Mutating a minibinder against a Streptomyces Mrr domain protein

The target is a type IV restriction endonuclease Mrr domain-containing protein from Streptomyces.

Target sequence: MTRSAERTPTDPKWRVYEKAVAEYVRQLDPGVTVEHDQRLPGLLSGRPRQIDVLVRGKLAGETILIVWECKDYARAVGLGTVEEFISKLVDVGANKGVLIASCGFTEAAIRRLENTAQPRVNAYMFRVGPPPPKARYEDLDDWLD

Starting binder sequence: MRLFLDGEELDIPDEVLESLNPFSKIEFVDVLVRELKLPRGSTFTFRDPDGNYVEITYIYGSR

Structure prediction before any mutation:
């Protein structure tokens, strides 16, 4: 089984990440619907597109679609991933995208975002952790300085 | 719950911080980034009394 497609919904860490994002948006605006692991028709591609977190709402009577994508990669999100995300936003007609990465973004990925006026994209590095472990070095480590 | 910006504690009322779930913290951070005009790379750390943390770094935001 490949890790990239079918394993994401069953990965405990990934599900916590996705669910936490959905819960946040639900609490910010009770009139907004928030759903994870959704599929939207690709208006330009004609293919269904998978969406990690989909936010639907109304602003001044207009329907608003906000698409969140969560990248729990062991390395920085690269240019290709950003370009795929931007293309997905356009394909589904999203008004805004939020791209969240656990290990950050490459310089090229950031530059690509900087040169994209529409759709609007926000990008964050989001990390969670247990309490930092107490540093437990034997006295041996003192003399190594 | 305590909130730090680049290691400096921010004076935010406890009830506000305790009302935030892990991802409502991102939206709260986004508001702070805009109102304080913070540079990209600014890092927020939410730390609870047990030492667990959520760290959010501002990478990019469209105008």
């Amino acid at each position: 089984m490949t890790r990239s497609a079918e394993r994401t919904p069953t990965d405990p860490k990934w599900r916590v990440y996705e669910k936490a994002v959905a819960e946040y948006v639900r609490q910010l605006d009770p009139g907004v619907t928030v759903e994870h692991d959704q599929r939207l028709p690709g208006l330009l591609s004609g293919r269904p597109r998978q969406i990690d977190v989909l936010v639907r709402g109304k602003l001044a009577g207009e329907t608003i679609l906000i698409v969140w994508e969560c990248k729990d990669y062991a390395r920085a999100v690269g240019l290709g991933t950003v370009e795929e995300f931007i293309s997905k936003l356009v394909d589904v007609g999203a008004n805004k995208g939020v791209l969240i990465a656990s290990c950050g973004f490459t310089e090229a990925a950031i530059r690509r975002l900087e040169n994209t006026a529409q759709p609007r994209v926000n990008a964050y590095m989001f990390r969670v952790g247990p309490p930092p472990p107490k540093a437990r070095y034997e006295d041996l480590d003192d003399w190594l300085d | 719950m305590r909130l730090f910006l680049d290691g400096e504690e921010l004076d935010i009322p406890d009830e506000v911080l305790e009302s935030l779930n892990p991802f409502s913290k991102i939206e709260f951070v986004d508001v702070l980034v805009r109102e304080l005009k913070l540079p990209r790379g600014s890092t927020f750390t939410f730390r609870d009394p047990d030492g667990n943390y959520v760290e959010i770094t501002y990478i990019y935001g469209s105008r």

All structures and binding outcomes here are predictions from computed models of the complex, not measurements.

The first candidate carries the binder mutations Val29→Arg and Tyr53→Lys. Val29, on helix 2, grazes target Tyr124, while Tyr53, on strand 3, pairs its backbone with target Gly129. Predicted affinity drops sharply, so the starting design remains the running best. The variant has no reliable modeled placement, which leaves the role of each new positive charge unclear.

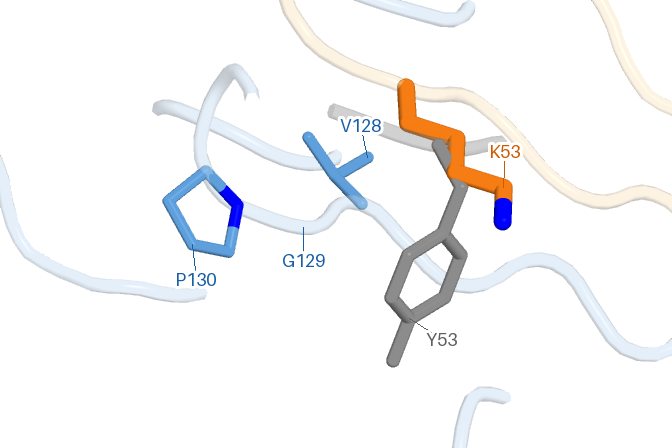
Tyr53→Lys beside target Val128, Gly129 and Pro130, with the old side chain gray, the new one orange and the target's residues blue. Only one of the repeated predictions is pictured each time, with dashes for its possible hydrogen bonds; the text follows the consensus of the predictions, so the two can differ.

Next come Ile26→Gln and Arg47→Leu. Ile26, on helix 2, sits against target Ile100, Tyr124 and Phe126; Arg47, on strand 2, has no lasting contact. The predicted result is a loss of engagement. The binder shifts, and Gln26 keeps only target Tyr124. With Leu47 still off the interface, the likely cause is a polar amide in a hydrophobic patch.

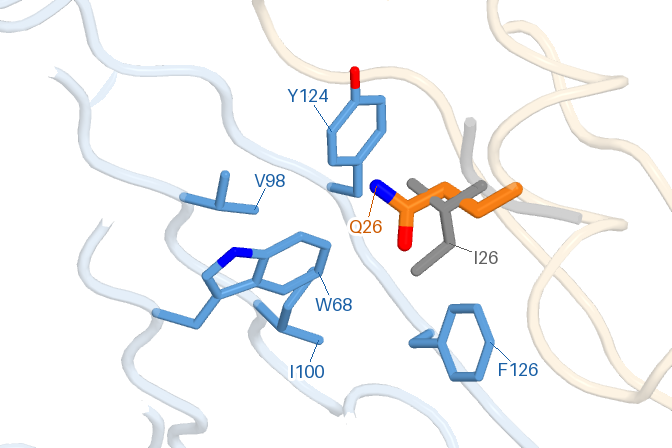
Ile26→Gln among target Trp68, Ile100, Tyr124 and Phe126.

Tyr53→Arg and Tyr58→Arg replace strand 3 rings that rest on target Gly129 and Tyr124, respectively. Computed affinity stands below that of the running best. Arg53 keeps its backbone bond but loses its packing, Arg58 still meets target Tyr124, and binder Ser62 loses its hydrogen bonds to target Val121. Flexible, charged side chains may support this strand less well than rings.

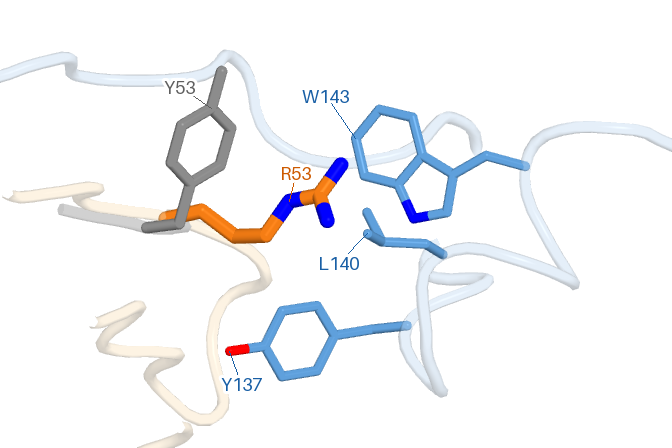
Tyr53→Arg with target Tyr137, Leu140 and Trp143.

Another candidate combines Ser19→Thr, Glu55→Ala and Tyr58→Phe. Ser19, on helix 1, has no stable partner, Glu55 pairs its backbone with target Arg127, and Tyr58 leans on target Tyr124. Together they make for an essentially unchanged binder in the prediction. The pose moves, Phe58 makes only glancing contact, and binder Phe23 picks up target Val25. Ala55 keeps the backbone bond, suggesting that the glutamate side chain adds little.

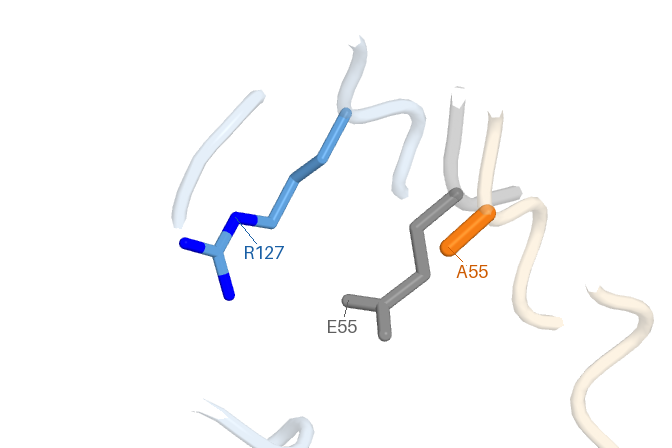
Glu55→Ala beside target Arg127.

Phe23→Tyr and Lys25→Tyr both fall on helix 2, where Phe23 contacts target Tyr17, Ala20, Val21 and Tyr24, and Lys25 brushes that same Tyr24. The modeled complex stays about as strong as before. Tyr23 now lies against target Val34, His36 and Val53 and hydrogen-bonds to the histidine, while Tyr25 finds no partner. These new contacts may offset packing lost by binder Glu27 and Asp30.

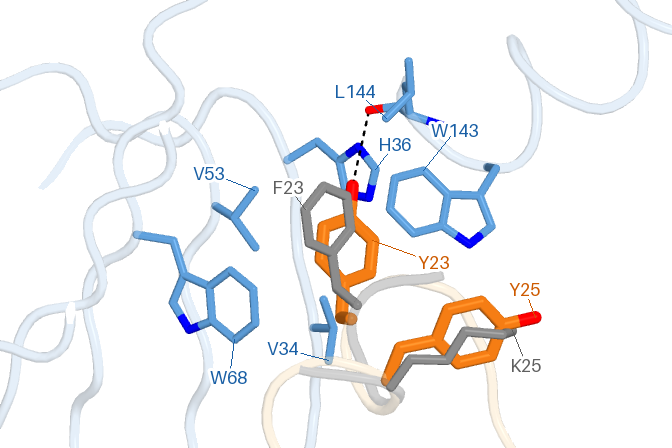
Phe23→Tyr and Lys25→Tyr with target Val34, His36, Val53 and Trp68.

Still on the starting design, Glu55→Tyr and Arg63→Glu alter residues whose backbones bond to target Arg127 and Arg120, respectively. The prediction: a better binder, which becomes the running best. Tyr55 keeps the strand pairing, lies against target Arg127 and Pro130, and hydrogen-bonds to that proline's backbone. Glu63 hardly reaches the target, so the gain probably comes from the tyrosine, which offers both a flat packing surface and a hydroxyl.

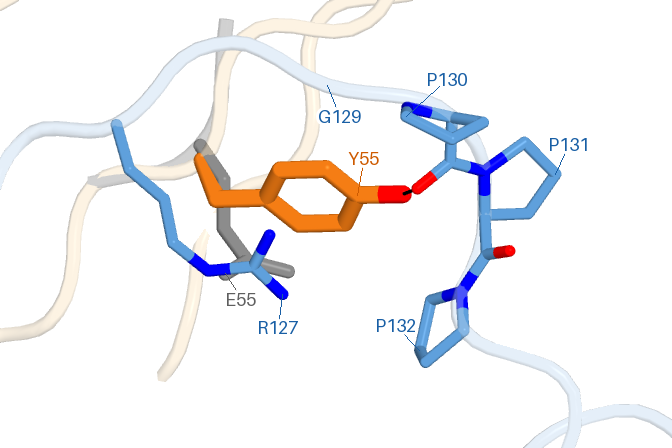
Glu55→Tyr beside target Arg127 and Gly129 through Pro132.

On that new background come Asp30→Tyr, Arg34→Met and Ser62→Trp. On helix 2, Asp30 forms a salt bridge with target Lys96 and hydrogen bonds with target Asn122 and Tyr124, while Arg34 sits near the same lysine. Ser62, in the tail, contacts target Arg120, Val121 and Asn122. Expected affinity falls steeply, and no dependable pose emerges. Bulky rings may crowd sites that hold small polar residues, though the effects cannot be separated.

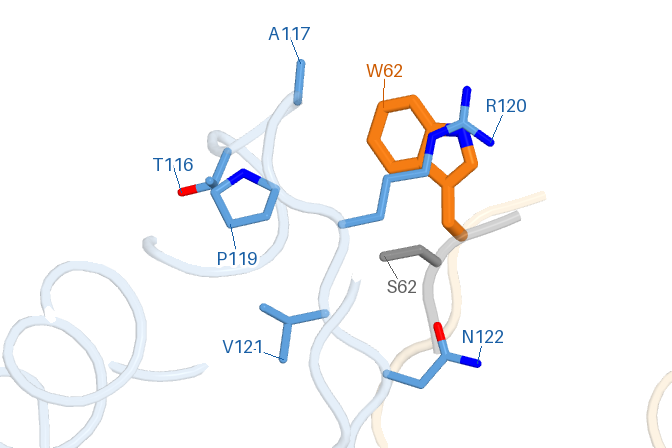
Ser62→Trp near target Arg120, Val121 and Asn122.

Phe28→Leu, Arg40→Lys and Tyr55→Glu follow. Phe28 contacts target Val21 and Tyr24, loop residue Arg40 forms a salt bridge with target Glu114, and Tyr55 covers target Arg127 and Pro130. The outcome for modeled engagement is a loss. In a shifted pose, Leu28 leaves the target, Lys40 keeps the bridge, and Glu55 gains one to target Arg127. That charge pair seems a poor substitute for the ring, although the other mutations may contribute.

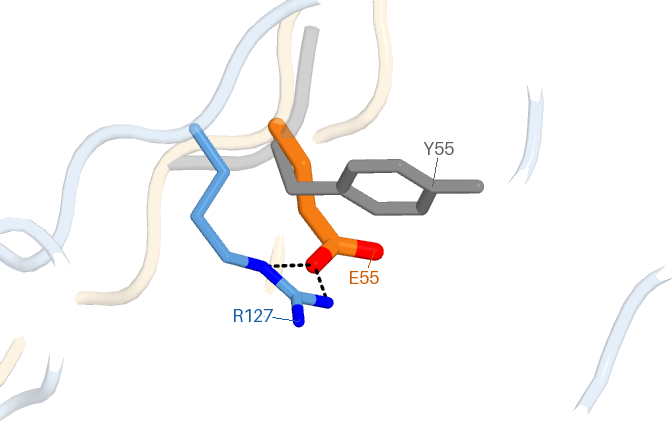
Tyr55→Glu beside target Arg127.

The next candidate has Glu8→Leu, Phe28→Arg and Tyr60→Ala. Glu8 is in a loop off the interface, and Phe28 meets target Val21 and Tyr24. Tyr60, on strand 3, nestles against target Leu113, Glu114 and Val121, hydrogen-bonding to the leucine's backbone. Predicted affinity lands far below that of the running best. The binder moves, neither Leu8 nor Arg28 holds a contact, and Ala60 retains only target Leu113 and its backbone bond to target Ala123. Stripping aromatic packing from both helix and strand is the likely cost.

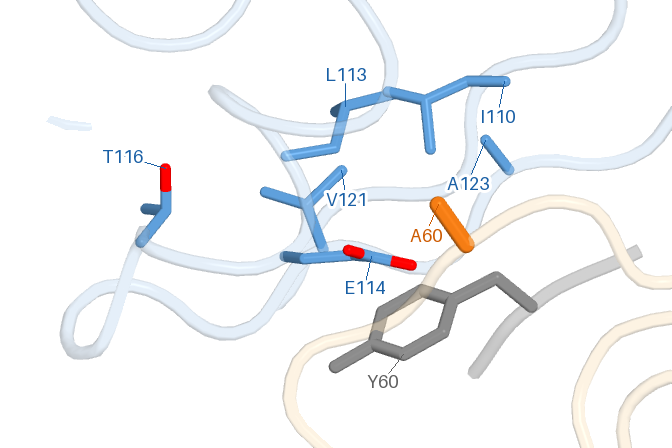
Tyr60→Ala among target Leu113, Glu114, Val121 and Ala123.

Glu9→Asp changes a loop residue with no regular contact, and Val54→Asp a strand residue resting on target Phe126. They make for a binder predicted to be about equal, and neither is kept. Asp54 still touches that ring, so this position apparently does not demand a hydrophobic side chain.

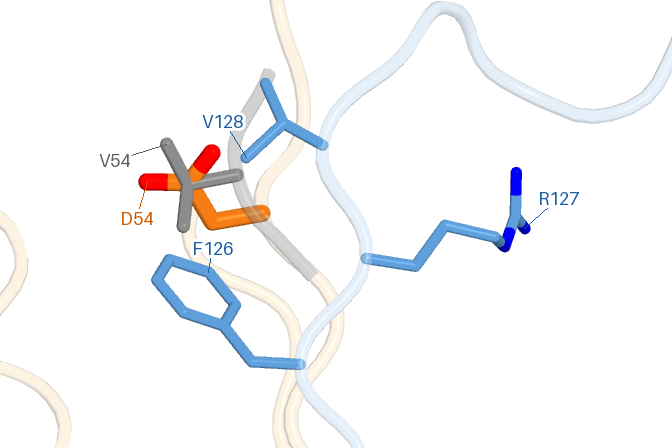
Val54→Asp beside target Phe126, Arg127 and Val128.

Ile26→Ser and Thr57→Ser come next. In the running best, Ile26 fits among target Trp68, Ile100, Tyr124 and Phe126, while Thr57 pairs with and rests on target Met125. The complex is predicted to weaken greatly, with no trustworthy pose to inspect. As with glutamine, a polar residue at binder position 26 probably suits the patch poorly, though losing the methyl of Thr57 may also matter.

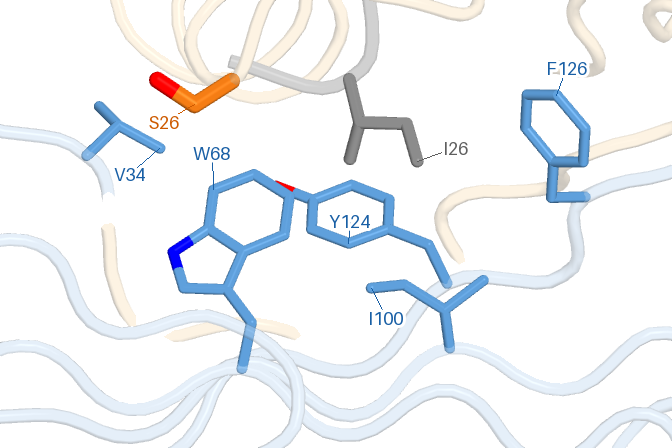
Ile26→Ser among target Trp68, Ile100, Tyr124 and Phe126.

Glu27→Asp, Leu36→Phe and Thr57→Ile change residues that touch target Trp68, Val16 and Met125, respectively, the first two from helix 2. The computed verdict: a much worse binder. Its placement is too uncertain for contacts to explain why. Both candidates that alter Thr57 fare badly, but neither isolates it.

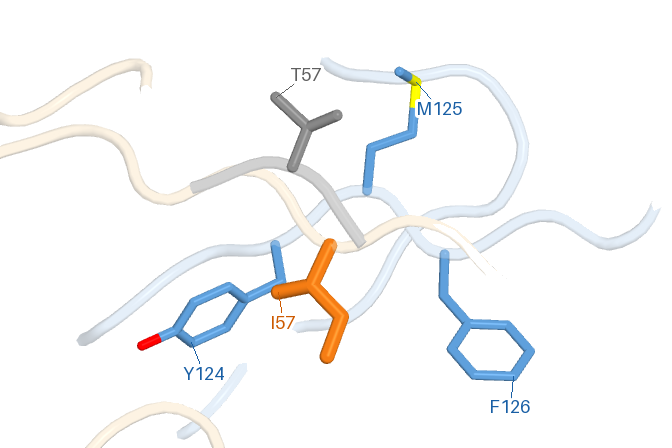
Thr57→Ile beside target Tyr124, Met125 and Phe126.

Asp30→Gln and Arg40→Tyr replace the salt-bridge partners of target Lys96 and Glu114. Predicted affinity is roughly maintained, and the running best stays. The pose shifts and both bridges disappear, but Gln30 still hydrogen-bonds to target Asn122 and contacts target Tyr124, while Tyr40 has no partner. The bridges therefore look dispensable, at least with a modestly sized polar residue at position 30.

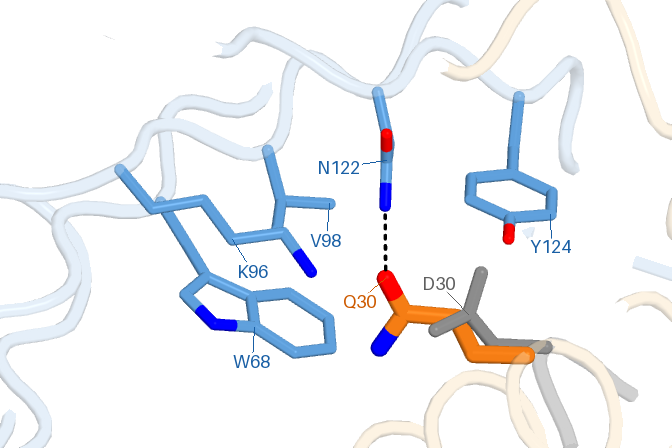
Asp30→Gln near target Lys96, Asn122 and Tyr124.

Tyr53→Ile and Tyr60→Arg sit at opposite ends of strand 3. Tyr53 lies on target Pro130 and Pro131, and Tyr60 on target Leu113, Glu114 and Val121. The result is a large loss in predicted engagement. Both backbone pairings survive, but Ile53 moves to target Pro132, Arg60 trades packing on target Val121 for a hydrogen bond, and binder Asp30 loses target Lys96 and Asn122. The tyrosines may help seat the whole binder.

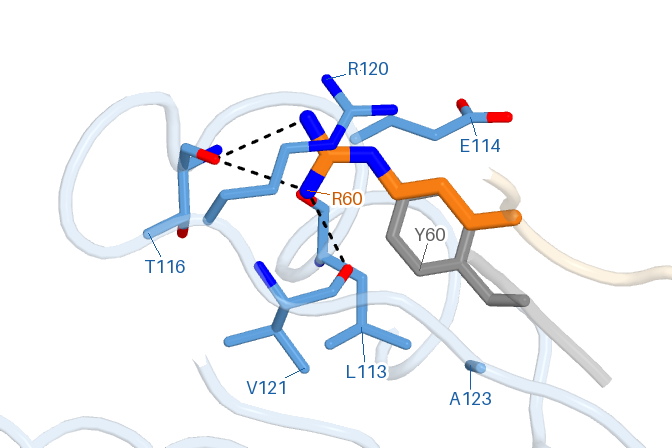
Tyr60→Arg among target Leu113, Glu114, Val121 and Ala123.

Asp11→Lys and Leu38→Gly, in loops without stable target contact, arrive with Tyr55→Thr, at the ring covering target Arg127 and Pro130. Modeled affinity stands far below that of the running best, and no convincing pose appears. Threonine presumably lacks the tyrosine's reach, and glycine might loosen the binder's own fold.

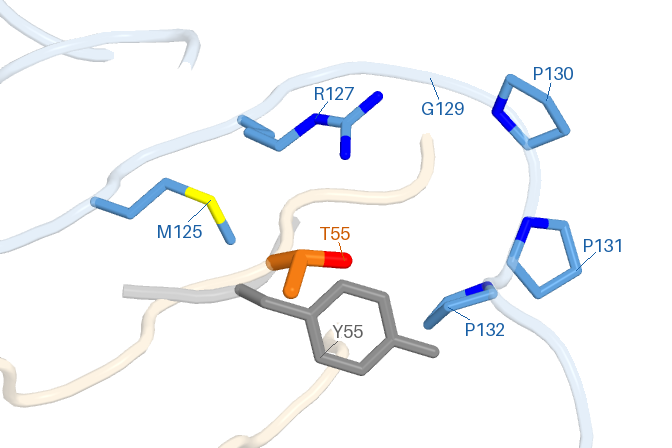
Tyr55→Thr near target Arg127, Gly129 and Pro130.

Ile26→Val, Glu27→Tyr and Phe28→Leu change consecutive helix 2 residues. Ile26 occupies the patch around target Ile100, Glu27 touches target Trp68, and Phe28 meets target Val21 and Tyr24. They make for a better predicted binder, and all three pass into the running best. Val26 keeps the isoleucine's partners, Leu28 keeps only target Tyr24, and Tyr27 spreads across target Val25, Val55 and Trp68. A ring replacing a carboxylate on this nonpolar surface is the likeliest benefit, though it is not tested alone.

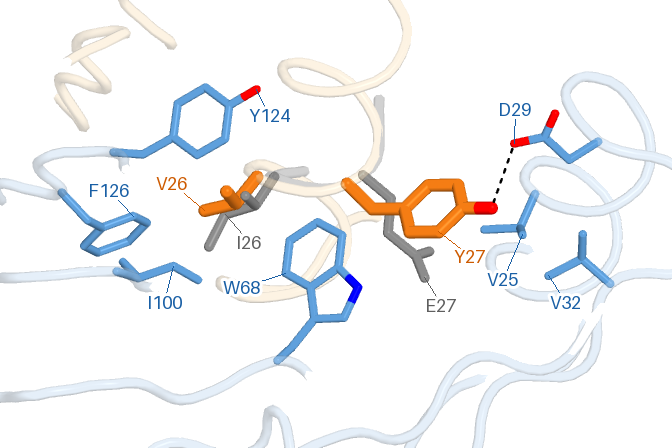
Ile26→Val and Glu27→Tyr among target Val25, Trp68, Ile100, Tyr124 and Phe126.

From there, Tyr27→Arg and Leu28→Phe replace the ring on target Val25, Val55 and Trp68 and the leucine on target Tyr24. The modeled complex weakens. In a shifted pose, Arg27 keeps target Trp68 and bonds to the backbone of target Gln27, but loses both valines. Phe28 regains target Val21 without rescuing the design, which points to the tyrosine's packing as the more valuable feature.

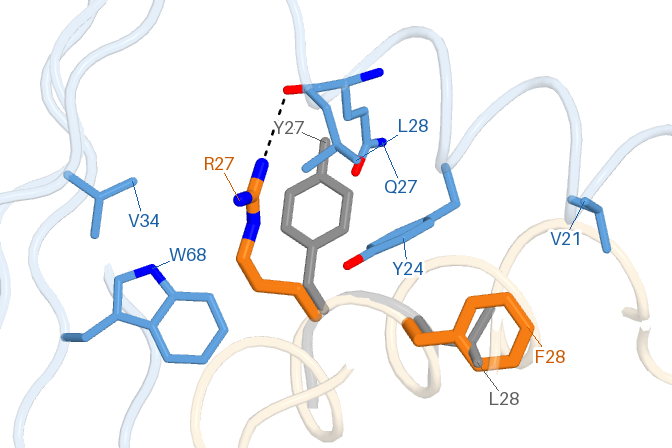
Tyr27→Arg and Leu28→Phe with target Val21, Tyr24, Gln27 and Trp68.

Another candidate brings Phe23→Tyr, Val31→Trp and Tyr53→Ile. Phe23 now sits among target Trp14, Val53, Trp68 and Ile100, Val31 on the same helix has no firm contact, and Tyr53 lies on target Pro131 and Pro132. The prediction: a worse binder. Tyr23 gains target Cys70 but loses both tryptophans, Trp31 only skims target Leu28, and Ile53 keeps the prolines. Tyr23 was tolerated earlier with different neighbors, so its hydroxyl may suit this site less well, or the cost may lie with Ile53.

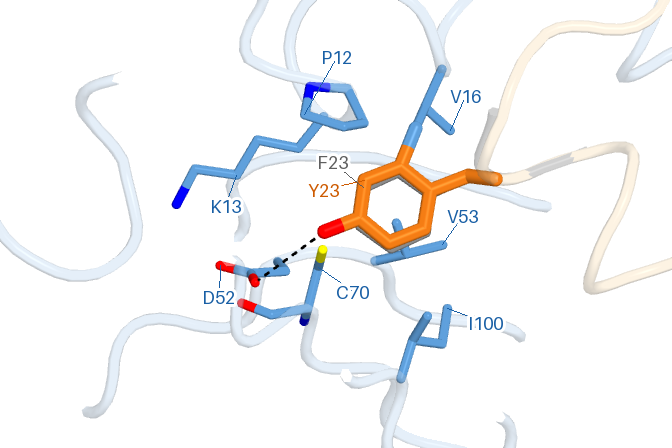
Phe23→Tyr near target Val53, Cys70 and Ile100.

Ile12→Ala, Asn21→Gln and Ile56→Leu alter two loop residues and one in strand 3. Ile12 is off the interface, Asn21 touches target Tyr17, and Ile56 spans target Tyr124 and Phe126. Computed affinity decreases greatly. Gln21 moves to target Ala20, Leu56 loses target Tyr124, and binder Phe23 loses target Trp68. A beta-branched side chain may fit the strand better, and Ala12, still without target contact, could weaken the fold.

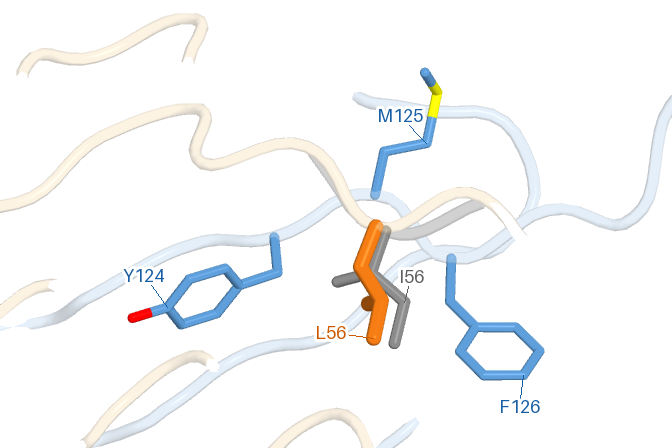
Ile56→Leu beside target Tyr124, Met125 and Phe126.

The best design overall carries Ile26→Val, Glu27→Tyr, Phe28→Leu, Glu55→Tyr and Arg63→Glu. It is predicted to bind far better than the start, and its interface is modeled with confidence.

Final binder sequence: MRLFLDGEELDIPDEVLESLNPFSKVYLVDVLVRELKLPRGSTFTFRDPDGNYVYITYIYGSE

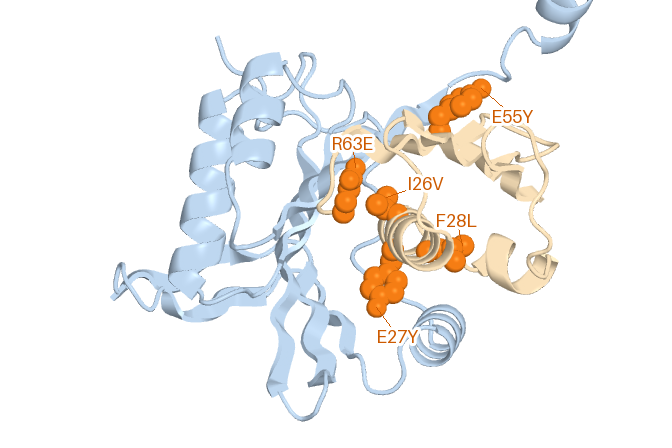
The whole final complex, with the target pale blue, the binder pale orange and side chains that differ from the start as orange spheres.

The predictions favor a binder that pairs a strand with the target backbone from Ala123 to Gly129 and lays a helix over the neighboring hydrophobic surface. On the binder's strand, they favor tyrosine at 55, reaching target Arg127 and the proline-rich loop, and keeping Tyr53, Ile56, Thr57 and Tyr60. Binder Ile59 fits against target Phe105 and Ile110 but is never varied. On the helix, they favor phenylalanine at 23, valine or isoleucine at 26 and tyrosine at 27, all gathered around target Trp68, with leucine or phenylalanine at 28 and aspartate or glutamine at 30.

They disfavor polar residues at 26, charged replacements for the interface tyrosines and, more tentatively, bulky rings at 30 and 62. Since every candidate changes several residues, these preferences are inferences, but well-fitted hydrophobic and aromatic packing appears to matter more to this target than salt bridges do.